# A nanobody against a plasmid transfer protein

The target is a plasmid transfer protein from Enterobacteriaceae.

Target sequence: MNPIITAHQEIVIENSVRYIELLKSEATKILDEYWETWKARNQLISQTTYANGGKFMPGRFAPVFRKVGSSQKLTIVWKDFSPRFKNKIEHHGVVVKPKLGGYSVSCFKNALDWELEMIQETENKIKPIRDLLAEYHQRKLADIKRLEKLKRLI

Starting nanobody, numbered sequentially along the chain: QVQLQESGGGLVQAGSSLRLACAATGSTSSITSVGWYRQAPGKQRGMVAIITRSGKAFYADSVKGRFTISRDNAKNTVYLQMNSLKPEDTATYYCHALTFNGPFEDAVERNYWGQGTQVTVSS

Predicted starting complex, target first:
């Protein structure tokens, strides 16, 4: 009976891993669309700004996948790329900290109107995915612990 | 990784039309946008039009209403339809492709350029 119960727990863990990968795949499509459009708009703004004496700034904010903590939880964060030059060749954005209840307009200081529209549209789509990624990660960890306890009873 | 081949340039009279084509080969599935840029002698290379993988198009103000960017995914080819050509449109036109390895931390973008095709518009 113990081999059947442990096999069931292993299947449950594998399903959580599969769901996380499916959620990542769906979020990738959303993030790719943001990056494609955001890069194209930055190119257009660069051309227009140069012609008009430098009144516009390029977009600053874009979303990325991030793995956090010792458990390697997959999540989606926003990064601020405005400090582009920090004495290093690497382009490292600064993680935008969400406010209570998540990301709101106030999290994106100095974003222009076109960028705020893109951020809000994209965040509306990725927030439910971020929440499900967190939920399935927690289920996976709990089921791994349960499997370890079951194996000790043998 | 990505190779770009432009075609369709030439010498035309003002008011005429041309259609440029940019055929992409290699790792084309990673291309996130394709654009046309142009450079006249003594000037900087400037953006003309960009089309994203999702089909969104962006144009420089100087060509809006006259130029149309489009693509044929089956042929991996991007077109620039240039109508109502002016002498000011005279330039070498370059195809540009942007690739992006995903929206993960430290994502890497790469830029690919064609060799260019000449467009000359006489009055």
């Amino acid at each position: 009976m113990n081999p059947i119960i442990t096999a069931h727990q292993e299947i449950v863990i594998e399903n959580s891993v599969r769901y996380i990968e499916l959620l990542k795949s769906e979020a990738t499509k959303i993030l790719d669309e943001y990056w494609e459009t955001w890069k194209a708009r930055n190119q257009l703004i660069s051309q227009t700004t140069y012609a008009n004496g430098g009144k516009f700034m390029p977009g600053r904010f874009a979303p990325v996948f991030r793995k956090v903590g010792s458990s390697q939880k997959l999540t989606i964060v926003w990064k601020d790329f405005s400090p582009r030059f920090k004495n290093k060749i690497e382009h490292h954005g600064v993680v935008v900290k969400p406010k209570l209840g998540g990301y709101s307009v106030s999290c994106f200081k100095n974003a222009l109107d076109w960028e705020l529209e893109m951020i809000q549209e994209t965040e509306n789509k990725i927030k439910p995915i971020r929440d499900l990624l967190a939920e399935y990660h927690q289920r996976k960890l709990a089921d791994i612990k349960r499997l370890e306890k079951l194996k000790r009873l043998i | 990784q990505v190779q770009l081949q432009e075609s369709g340039g030439g010498l035309v009279q003002a008011g005429s039309s041309l259609r440029l084509a940019c055929a992409a080969t290699g790792s084309t599935s990673s291309i996130t946008s394709v654009g046309w840029y142009r450079q006249a002698p003594g000037k900087q290379r400037g953006m003309v039009a960009i089309i994203t993988r999702s089909g969104k198009a962006f144009y420089a103000d100087s060509v809006k209403g006259r130029f149309t960017i489009s693509r044929d995914n089956a042929k991996n080819t991007v077109y620039l339809q240039m109508n109502s050509l002016k002498p000011e449109d005279t330039a070498t036109y370059y195809c540009h492709a942007l690739t992006f390895n995903g929206p993960f931390e430290d994502a890497v973008e790469r830029n690919y350029w064609g060799q260019g095709t000449q467009v000359t518009v006489s009055s």

All structures and binding changes here come from a computational model assessing predicted interfaces, not from measurement.

## The CDR3 loop and the edge of CDR2

In this binder, Pro103Trp with Asp106Asn, both in CDR3, is predicted to boost binding. Like proline, Trp103 touches target Leu31 and forms a backbone hydrogen bond with target Phe65. Its indole also packs against target Asp32 and Trp35 and hydrogen-bonds to Asp32. Asn106 loses the aspartate's hydrogen bond to target His92. Neither mutation can be credited alone, and both are carried forward.

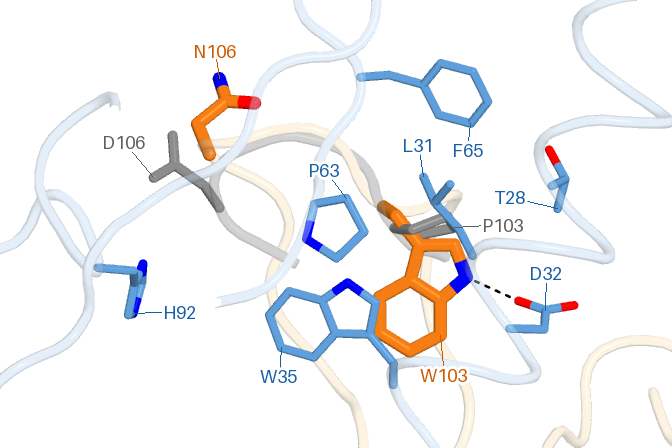
Pro103Trp and Asp106Asn near target Leu31, Asp32, Trp35, Phe65 and His92, with old side chains gray, new ones orange and target residues blue. Dashes in these pictures mark polar contacts in a single prediction; the description keeps to bonds found in a majority of the models.

Phe58Tyr, in CDR2, renders the binder far less sticky in the model than the best design so far. Phe58 lies against target Thr37, Ala40 and Arg41, whereas the mutant cannot be placed reliably. This helical surface may have no room or polar partner for the added hydroxyl. Phenylalanine stays.

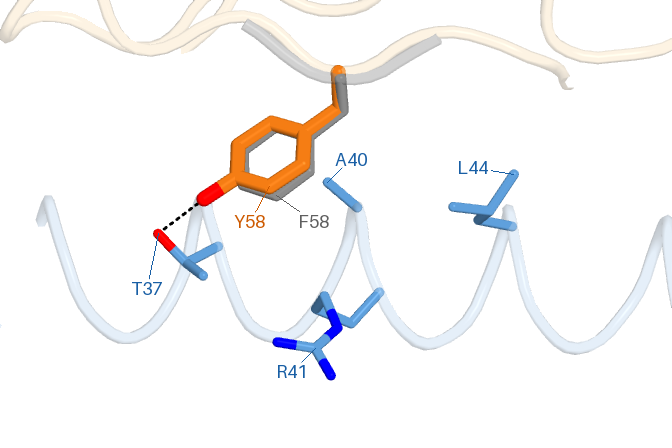
Phe58Tyr beside target Thr37, Ala40, Arg41 and Leu44.

Our calculations indicate that Trp103Ile disfavors complex formation. Isoleucine keeps the backbone bond to target Phe65 and packs against target Thr28, Leu31 and Phe65, but gives up the indole's contacts with Asp32 and Trp35. Its branched shape may suit the site poorly, and the mutation is dropped.

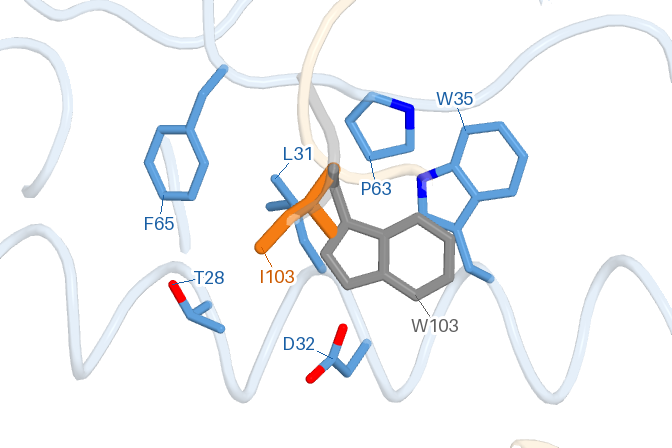
Trp103Ile among target Thr28, Leu31, Asp32, Trp35 and Phe65.

Thr32Ser in CDR1, Ser54Arg in CDR2 and Trp103Pro are evaluated together, and the predicted effect is unfavorable. Binder Ser32 still touches target Glu36. Arg54 trades serine's hydrogen bond to target Glu33 for packing, with no salt bridge despite the opposite charges. Pro103 loses the contacts with target Asp32 and Trp35. The cost cannot be apportioned, and none is kept.

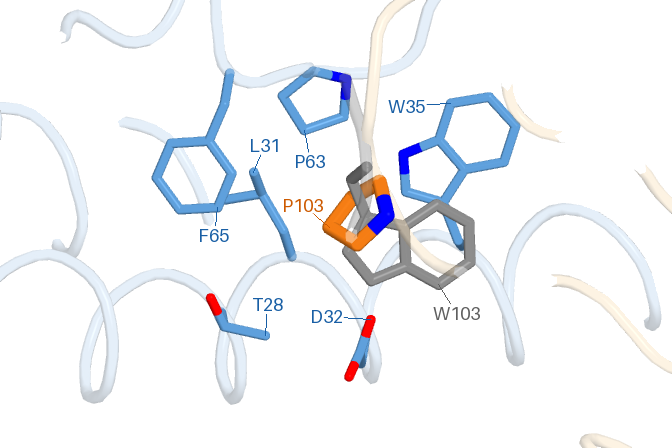
Trp103Pro near target Leu31, Asp32, Trp35 and Phe65.

## Around the target's Asp32 and Glu36

In this binder, the CDR2 mutation Arg53Tyr is predicted to reduce binding sharply. Arg53 forms a salt bridge with target Asp32, and its backbone hydrogen-bonds to target Glu36. The mutant yields no trustworthy pose, but a neutral ring plausibly makes a poor substitute for a positive charge beside these carboxylates. Arginine remains.

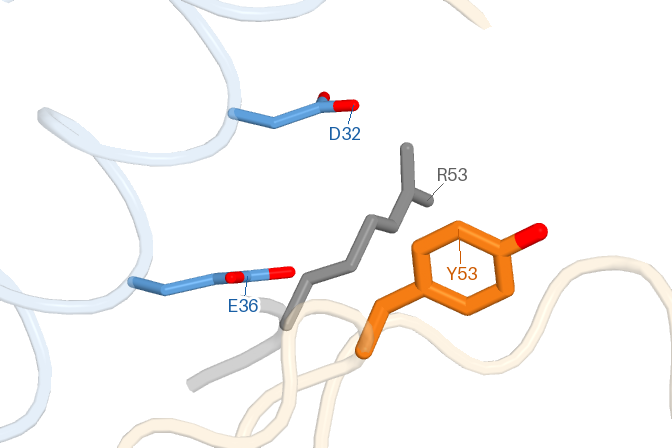
Arg53Tyr beside target Asp32 and Glu36.

Trp103Ala makes the binder stickier in the model and gives the new best design so far. Alanine keeps the backbone bond to target Phe65 and touches target Leu31 and Phe65, while the indole's contacts with Asp32 and Trp35 disappear. Binder Phe100 now reaches target Trp35, but it also does so in the isoleucine and proline mutants, so the contacts do not explain the gain. Evidently this position does not require bulk.

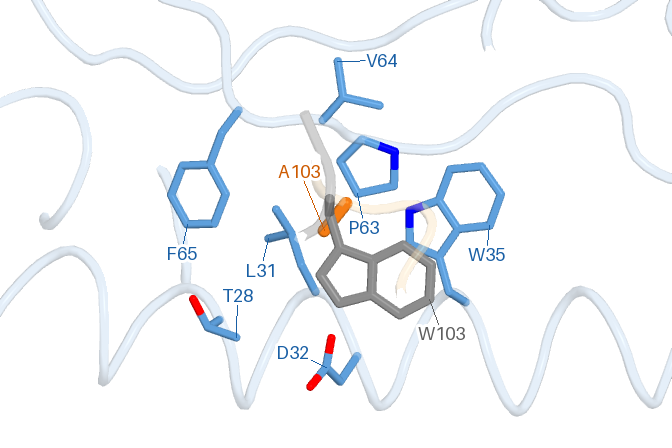
Trp103Ala near target Leu31, Asp32, Trp35 and Phe65.

Our calculations indicate that Thr32Pro, Ala103Trp and Ala107Gly together favor complex formation. Binder Pro32 only grazes target Glu36, where threonine packed, but neighboring Ser33 now rests on that glutamate and hydrogen-bonds to it through its backbone. Trp103 contacts target Leu31, Asp32, Trp35 and Phe65 and regains its hydrogen bond to Asp32. Position 107, in CDR3, has no lasting contact before or after. Proline may shape CDR1 usefully, though this mutant does not isolate it. All three are carried forward.

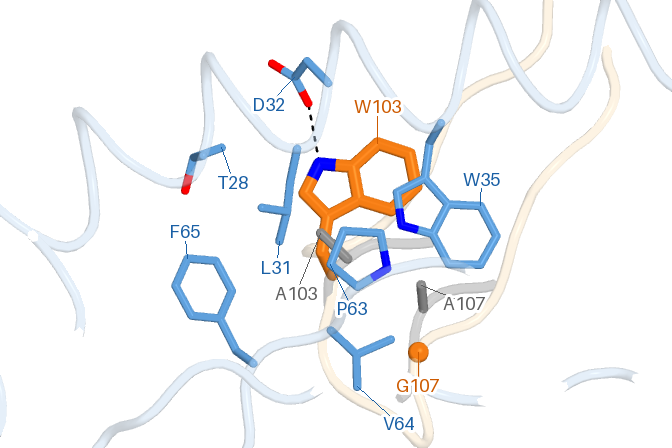
Ala103Trp and Ala107Gly, with target Leu31, Asp32, Trp35 and Phe65.

Trp103Ala with Val108Thr, both in CDR3, is evaluated next, and the predicted effect is neutral. Ala103 touches target Trp35 and keeps the backbone bond to target Phe65. The indole's bond to target Asp32 is lost, but the backbones of binder Asn101 and Gly102 now bond to that aspartate, perhaps compensating. Neither valine nor threonine at 108 steadily touches the target. The best design so far keeps Trp103 and Val108.

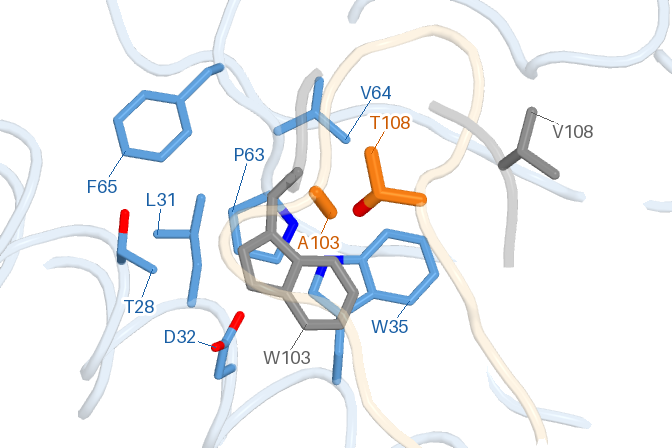
Trp103Ala and Val108Thr, with target Leu31, Asp32, Trp35 and Phe65.

In this binder, Arg53Ala is expected to reduce binding. Arg53 by now packs against both Asp32 and Glu36 of the target and forms salt bridges with them. Alanine preserves only the backbone bond to Glu36. Since it adds no bulk, the loss suggests that arginine's charge and reach matter in themselves, and Arg53 is retained.

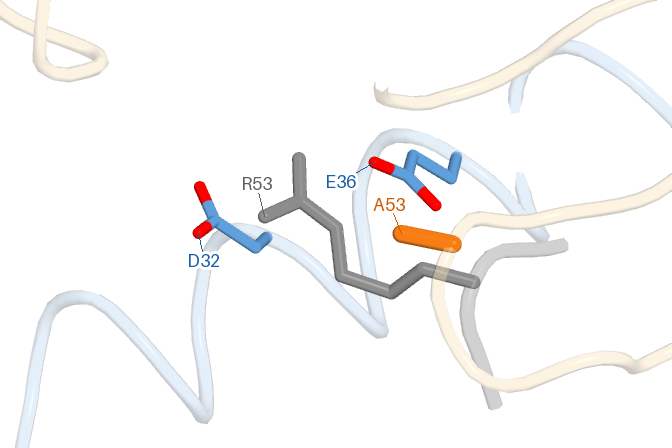
Arg53Ala beside target Asp32 and Glu36.

## CDR2 and its neighbors along the helix

Ile50Thr, in CDR2, leaves the modelled binder about as sticky as before. Isoleucine packs against target Ala40 and Gln43, while the smaller, more polar threonine reaches only Ala40. The Gln43 contact therefore seems to matter little. With nothing gained, Ile50 stays.

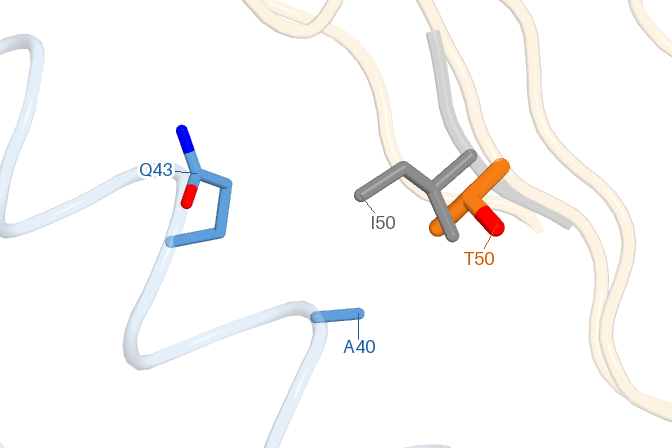
Ile50Thr beside target Ala40 and Gln43.

Our calculations indicate that Thr52His, Ser54Arg and Glu105Trp together strongly disfavor complex formation. In the best design so far, Thr52 packs against target Glu36 and Ser54 hydrogen-bonds to target Glu33. Glu105, in CDR3, pairs its backbone with target Phe65 and forms salt bridges with target Arg66 and Lys79. The mutant has no dependable pose. Lost charge pairing or crowding by larger side chains could be responsible, and all three mutations are discarded.

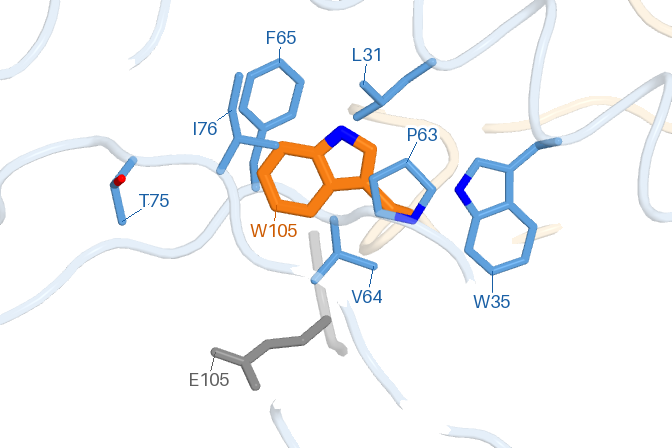
Glu105Trp laid onto the earlier design's pose, near target Leu31, Trp35, Val64 and Phe65.

Ser33Asn in CDR1 is evaluated with Arg53Phe and Lys56Met in CDR2, and the prediction is strongly unfavorable. Asn33 bonds to the backbone of target Glu36, replacing the bond made by serine's own backbone. Phe53 forms neither salt bridge and only brushes Glu36. Met56 still touches target Thr37 and removes a positive charge near target Arg41, but any relief is outweighed. Losing arginine is a likely contributor, given the single mutants at 53. None is adopted.

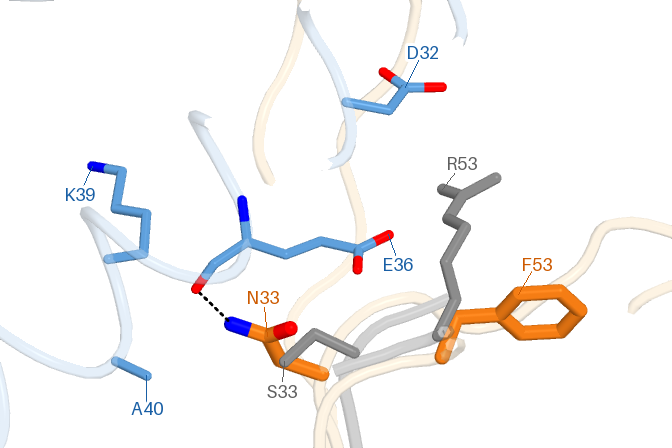
Arg53Phe and Ser33Asn near target Asp32, Glu36, Lys39 and Ala40.

In this binder, Arg53Tyr combined with Tyr59Trp in CDR2 and Leu98Phe in CDR3 is predicted to reduce binding. Tyr53 keeps only the backbone bond to target Glu36, and binder Ser33 loses its own. Trp59, like tyrosine, hardly reaches target Leu44, while Phe98 adds target Glu36 to leucine's contact with target Lys39. The extra packing apparently cannot replace the salt bridges, and the mutant is set aside.

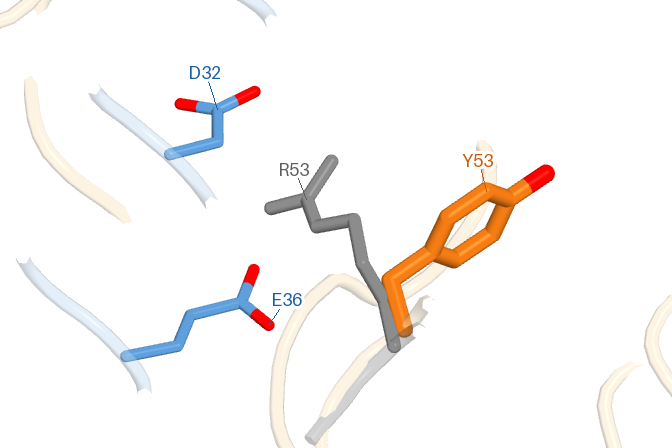
Arg53Tyr next to target Asp32 and Glu36.

## CDR1 against the helix

Ser33Ile renders the binder less sticky in the model. Isoleucine covers more of the target, touching Lys39 and Ala40 as well as Glu36, yet the backbone bonds to Glu36 from binder positions 33 and 53 both vanish. The larger side chain may push the loops out of hydrogen-bonding alignment. Serine is kept.

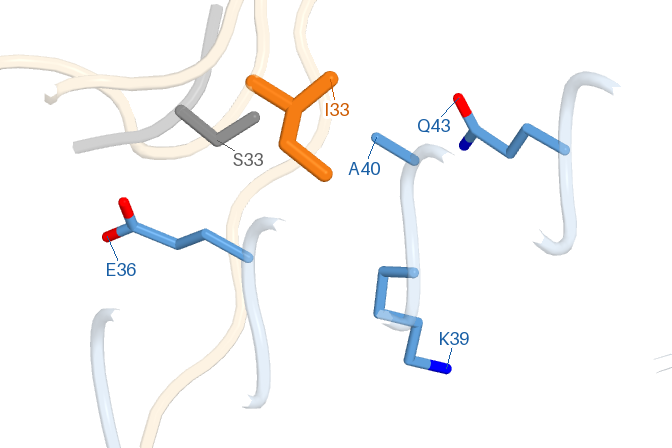
Ser33Ile among target Glu36, Lys39, Ala40 and Gln43.

Our calculations indicate that Pro32Val strongly disfavors complex formation. Valine packs against target Glu36 more than proline does, but binder Ser33 loses its backbone bond to that residue and Arg53 no longer packs against target Asp32. Proline's constrained backbone probably helps by positioning its neighbors, which fits the absence of the Ser33 bond with threonine at 32. Pro32 stays.

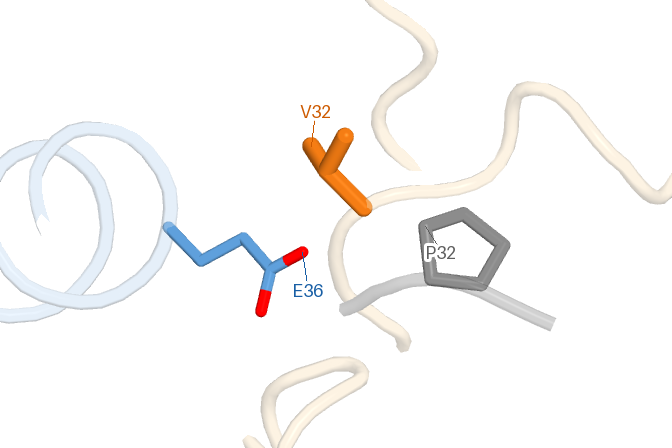
Pro32Val beside target Glu36.

## The interface as a whole

The best design overall carries Thr32Pro, Pro103Trp, Asp106Asn and Ala107Gly. It is predicted to bind far better than the starting nanobody, and its interface is modelled with confidence.

Final sequence: QVQLQESGGGLVQAGSSLRLACAATGSTSSIPSVGWYRQAPGKQRGMVAIITRSGKAFYADSVKGRFTISRDNAKNTVYLQMNSLKPEDTATYYCHALTFNGWFENGVERNYWGQGTQVTVSS

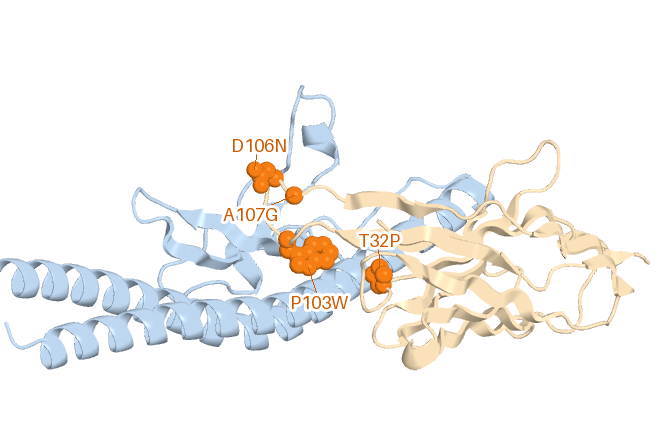
The final complex, with the target pale blue, the binder pale orange and side chains that differ from the start as orange spheres.

The predictions favor a binder that engages both the target's acidic helix face and its strand around Phe65. At the helix, they call for arginine at binder position 53 to pair with target Asp32 and Glu36, proline at 32 and a small serine at 33 whose backbone reaches Glu36. Phenylalanine is preferred to tyrosine at 58, while 50 accepts isoleucine or threonine.

At the strand, binder positions 103 and 105 supply backbone bonds to target Phe65. Tryptophan and alanine both serve at 103, depending on the surrounding sequence, whereas isoleucine fares worse. Glu105 complements target Arg66 and Lys79, and Ser54 bonds to target Glu33, although neither binder position is tested alone.

The predictions argue against neutral residues at 53, a hydroxyl on the ring at 58, and branched hydrophobic side chains at 32 or 33 that gain packing at the expense of backbone hydrogen bonds.